Student: A bulky tryptophan sits at one edge of this site, on a ferritin family protein from a Gammaproteobacteria bacterium. The target sequence is MIKPESIEDLETFLALAYLLEIESSDRYSELADNMKVHNDPEVEKLFRKLSEYSGKHASEIIEHAEGMVLPNVASWDFEWQSPEGPETTAFDFIEYQITPERVLELALHNEIRGHEFYANIAKKSPSPEIRKLAAEFSDEESEHVKLLEQWIAEMAQNKASTRDDLDPPNMPE

The 65-residue minibinder starts as SEEPVAERYIRHLIPRLEEVIREAERSGDDGDDAEELIERAIDLAELIVRLQRRLRRLRRERRQQ

How do they meet?

Tutor: The binder's first helix runs past target Y18, I62 and the loop around N72; its second faces target I22, D26 and that tryptophan, W76. All structures and binding effects here are model predictions, so experiments might disagree.

Student: Binder A6 grazes target Y18, L13 has no steady contact, and R57 brushes target S25, S29 and S51. True or false: A6V/L13H/R57Q would favor binding.

Tutor: True, by prediction, and it becomes the parent sequence. V6 still grazes Y18, H13 brushes target V73, and Q57 makes no lasting contact. Binder R8 gains hydrogen bonds to target N72 and the L70 backbone, which may help, though no single replacement can be credited.

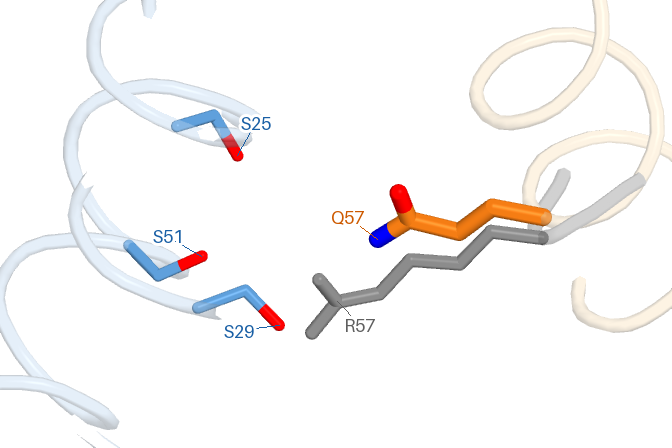
R57Q near target S25, S29 and S51, with the old side chain gray, the new orange and target residues blue. The close-ups each come from a single predicted structure, whose polar contacts are dashed; the text counts only contacts that most of the models share.

Student: Binder Y9 rests against target L19 and N72 and hydrogen-bonds to the P71 backbone; R40 has no steady partner. How would binding shift with Y9F/R40Q?

Tutor: It would likely weaken. F9 lies against target Y18, L19 and N72, and Q40 stays unengaged. Phenylalanine lacks the hydroxyl that bonds to P71, a plausible cost.

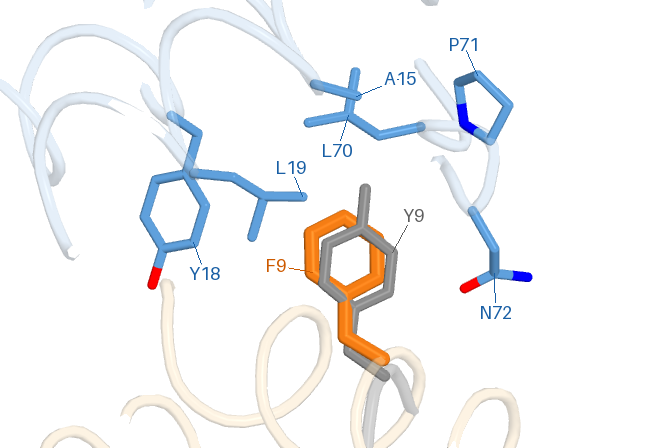
Y9F beside target Y18, L19, P71 and N72.

Student: In the second helix, L47 touches target W76, R53 forms salt bridges with target D26 and E30, and R54 lies on target I22 while hydrogen-bonding to S59 and the G55 backbone. Does L47M/R53A/R54D retain, exceed or fall short of the parent's binding?

Tutor: It is predicted to fall far short, with no reliable placement. Removing two arginines and adding a carboxylate probably suits this acidic surface poorly.

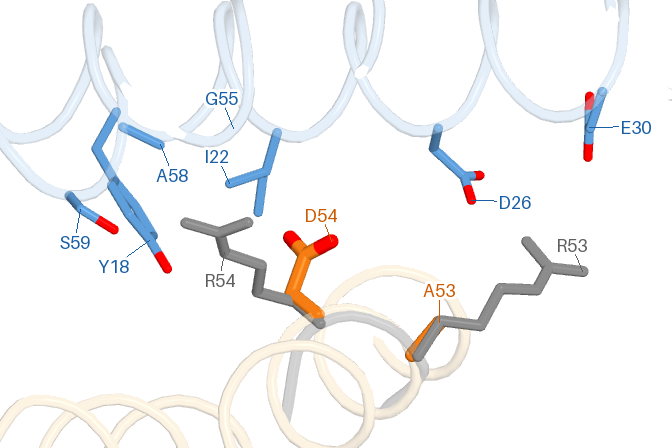
R54D/R53A laid onto the parent's pose, near target I22, D26, E30 and G55.

Student: Binder E2 hydrogen-bonds to target Y18 and S59 and leans on I62. What's the verdict on E2S/L47P/R53Y, which also alters the W76 contact and those salt bridges?

Tutor: Unfavorable: much weaker predicted binding, and no trustworthy pose. Serine may be too short, proline can disrupt a helix, and tyrosine has no positive charge; any could matter.

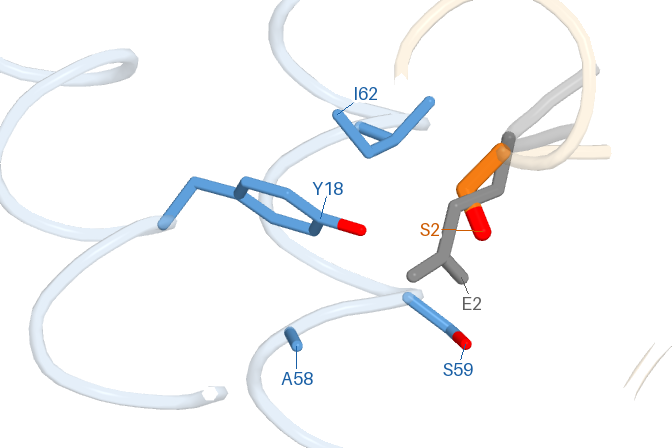
E2S laid onto the parent's pose, near target Y18, S59 and I62.

Student: Binder E2 and R54 both hydrogen-bond to target S59. What does E2D/R54E do to the interaction?

Tutor: It is expected to loosen greatly, leaving the docking uncertain. Aspartate shortens the reach, while glutamate reverses the charge and presumably cannot donate arginine's hydrogen bonds.

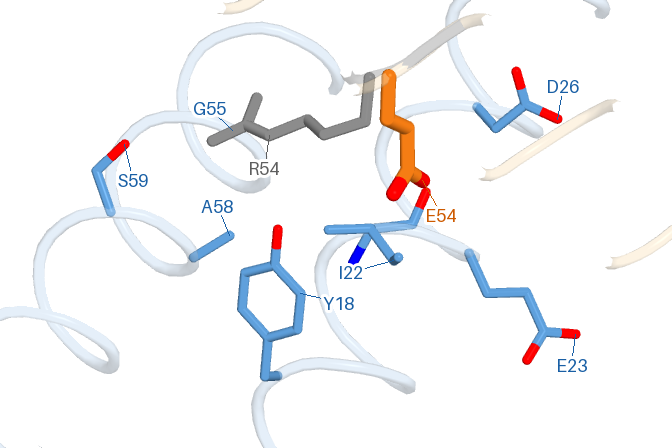
R54E laid onto the parent's pose, near target I22, G55 and S59.

Student: Binder R50 lies across target I22, E23 and D26, pairing with D26's charge, while L47 meets W76. True or false: L47R/R50Q would favor binding.

Tutor: False; predicted binding drops sharply. R47 gains a salt bridge to target E23 and a hydrogen bond to S75, but Q50 only rests against E23 and D26. The new bonds apparently cannot repay the lost D26 bridge and the packing on I22 and W76.

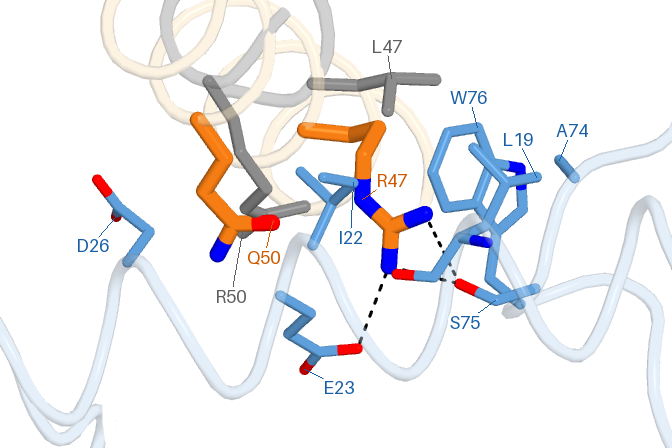
L47R/R50Q beside target I22, E23, D26, S75 and W76.

Student: How would binding shift with E2G/L47M, changing the partners of target Y18 and W76?

Tutor: It would likely weaken greatly, and no convincing complex emerges. Glycine removes the side chain that bonds to Y18 and S59, although methionine may share the blame.

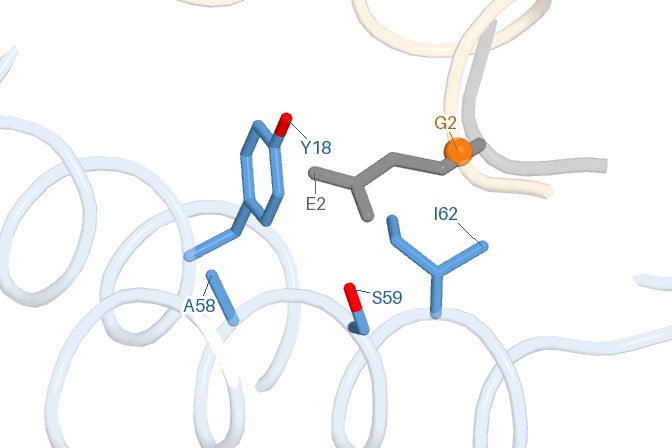
E2G laid onto the parent's pose, near target Y18, S59 and I62.

Student: Binder L51 just reaches target I22, and L58 skims target S59. How does L51Y/L58I compare with the parent sequence?

Tutor: It falls far short in the prediction. Y51 presses on I22, I58 has no stable contact, and binder Y9 moves from target L19 to Y18. The larger ring may crowd the interface, but the contacts hardly explain so large a loss.

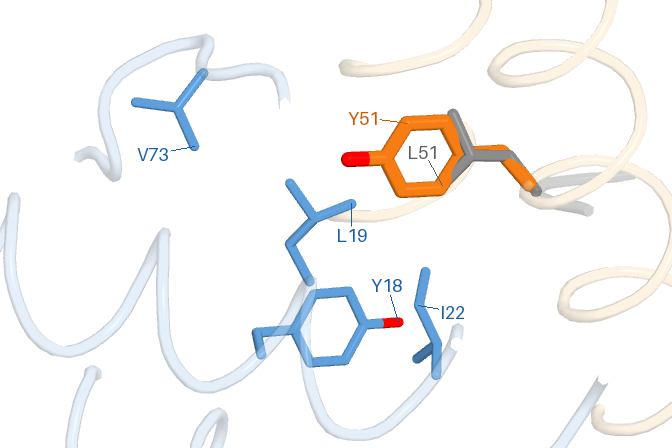
L51Y beside target Y18, L19 and I22.

Student: What's the verdict on E2R/R53F/L58E? E2 and L58 sit by target S59, and R53 pairs with D26 and E30.

Tutor: Unfavorable: computed binding is far weaker, without a dependable pose. Phenylalanine cannot keep the salt bridges, and arginine probably cannot stand in for glutamate as a hydrogen-bond acceptor.

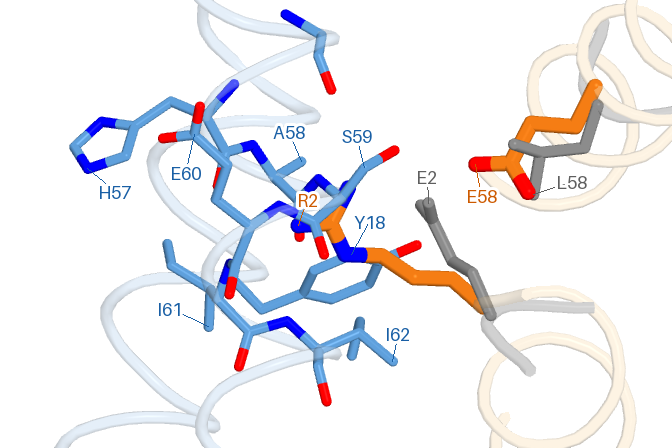
E2R/L58E laid onto the parent's pose, near target Y18, S59 and I62.

Student: Binder H12 rests on target N72, beside Y9's bond to P71. What does Y9F/H12G do?

Tutor: Nothing notable; the predicted interaction holds, and the parent stays. F9 settles against target A15, Y18 and L70, while G12 scarcely reaches N72. Binder H13 and R16 gain hydrogen bonds to the target backbone at V73 and N72, perhaps offsetting the missing hydroxyl.

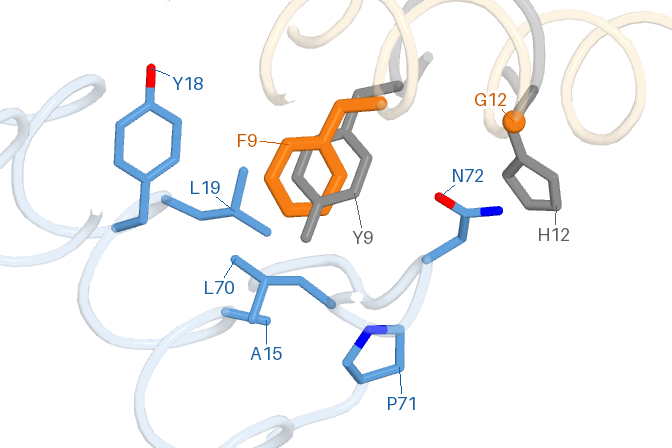
Y9F/H12G beside target A15, Y18, L70 and N72.

Student: True or false: Y9F/R53N, changing the partners of target P71, D26 and E30, would favor binding.

Tutor: False; it is predicted to disfavor binding. F9 again loses the P71 bond, N53 offers D26 only a hydrogen bond, and binder R50's bridge to D26 disappears. Poorer charge pairing probably contributes.

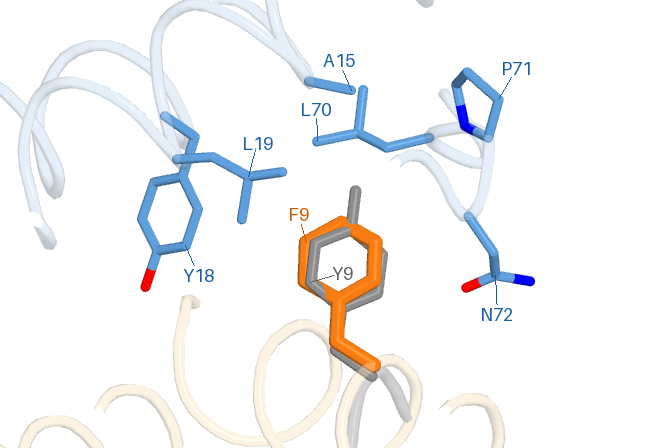
Y9F beside target Y18, L19, P71 and N72.

Student: Binder D43 lies against target W76, and R40 has no steady contact. How would binding shift with R40Q/D43S?

Tutor: It would probably strengthen, and this mutant becomes the parent sequence. The pose shifts: S43 hydrogen-bonds to target N72, and binder V5, Y9 and H12 meet target E66, L70 and V69, respectively, though R8 loses its bonds. Q40 remains unengaged. A small, neutral serine may suit this acidic target better than aspartate, but its effect is not isolated.

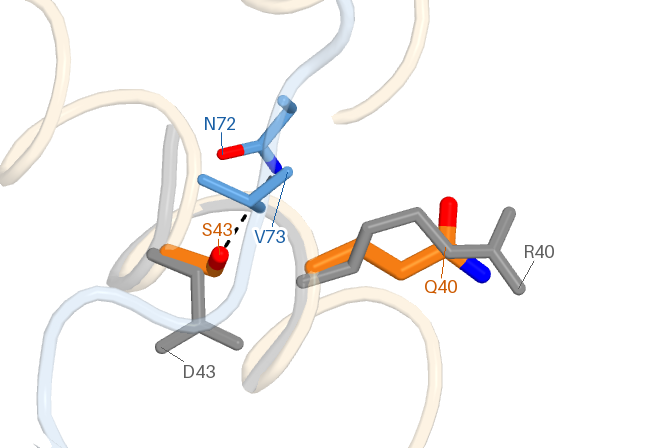
D43S/R40Q near target N72 and V73, with the old binder laid onto the new pose.

Student: Binder S1, in a loop, has no steady partner, L51 now touches target Y18, and R54 holds I22 and the G55 backbone. How does S1R/L51K/R54H compare with this parent?

Tutor: Predicted binding falls far short, and the placement is unreliable. Lysine brings charge to a hydrophobic contact, and histidine probably lacks arginine's reach.

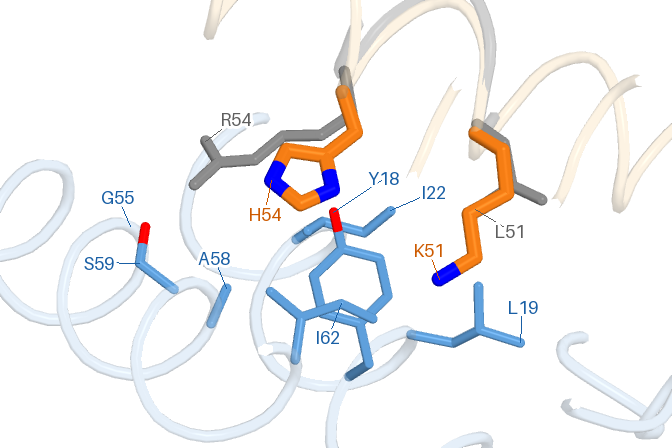
R54H/L51K laid onto the parent's pose, near target Y18, I22 and G55.

Student: Binder S43 bonds to target N72, and R53 bridges to D26 while close to the like-charged target R27. What's the verdict on S43H/R53H?

Tutor: Unfavorable: weaker modelled binding. The pose moves, H43 meets W76, and H53 keeps just a hydrogen bond and packing with D26. Losing the salt bridge and the first helix's contacts with E66, V69 and L70 may outweigh any relief from repulsion.

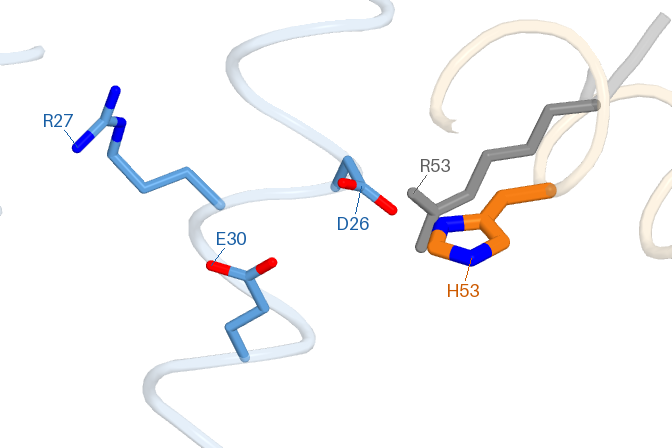
R53H beside target D26, R27 and E30.

Student: Binder Y9 touches target L70 and bonds to P71, H12 touches V69, and I21 has no steady contact. What does Y9F/H12L/I21L do?

Tutor: It is predicted to loosen the interaction greatly. In a shifted pose, F9 meets target A15, Y18, L19 and L70, L12's backbone bonds to N72, and L21 stays unengaged. Binder H13 trades its L70 and P71 contacts for other backbone bonds, so the loop may be gripped less well.

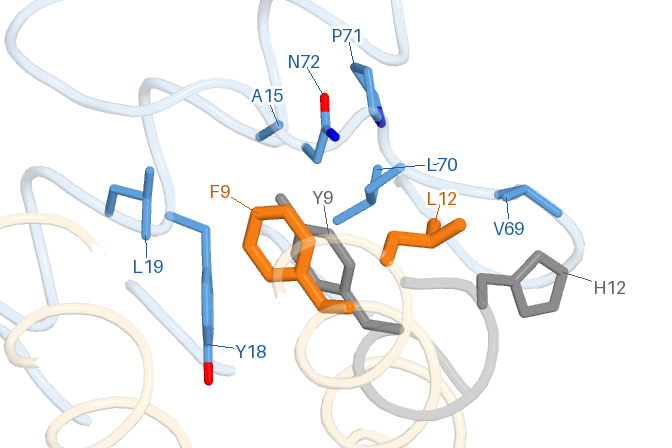
Y9F/H12L beside target Y18, V69, L70, P71 and N72.

Student: Binder E46 grazes target W76, and R50 bridges to target E23, close to R27. True or false: E46R/R50H would favor binding.

Tutor: False; predicted binding weakens. The pose shifts, R46 pairs with target E87, and H50 hydrogen-bonds to D26 but loses the E23 bridge. The new charge pair apparently does not compensate.

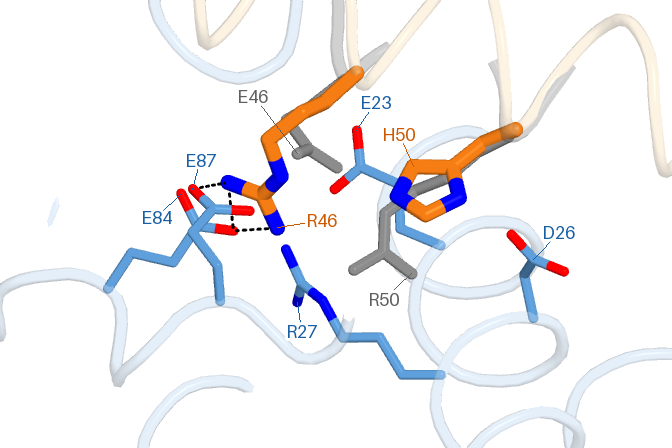
R50H/E46R near target E23, D26, R27 and E87, with the old binder laid onto the new pose.

Student: Which design comes out best?

Tutor: The one carrying A6V/L13H/R40Q/D43S/R57Q, with a confidently modelled interface and stronger predicted binding than the start: SEEPVVERYIRHHIPRLEEVIREAERSGDDGDDAEELIEQAISLAELIVRLQRRLRQLRRERRQQ

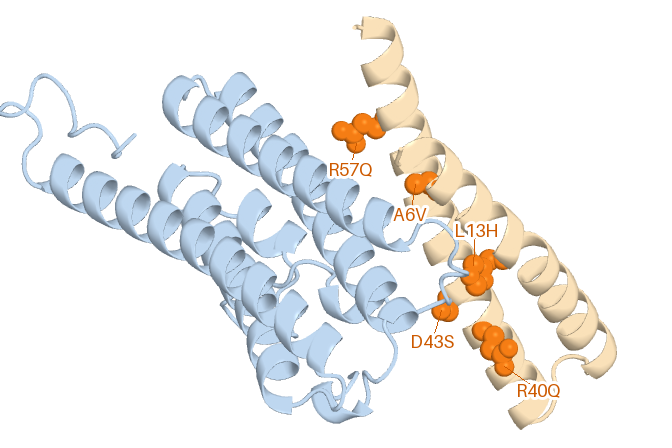
The final complex, with the target pale blue, the binder pale orange and side chains that differ from the start as orange spheres.

Student: What does this target want from a binder?

Tutor: The predictions favor long, positive side chains on the second helix: R50 and R53 for target E23 and D26, and R54 for I22 and the G55 backbone. They favor leucines at binder 47 and 51, against target L19 and Y18, and glutamate at 2, bonding to Y18 and S59. Along the target's V69–N72 loop, they favor hydrogen-bonding partners in binder Y9, H13 and a small, neutral S43, although phenylalanine at 9 is tolerated alongside G12.

They argue against shortening, neutralizing or reversing those charged side chains, and against charge, proline or a large ring at the leucines. Every mutant combines replacements, so each preference is an inference.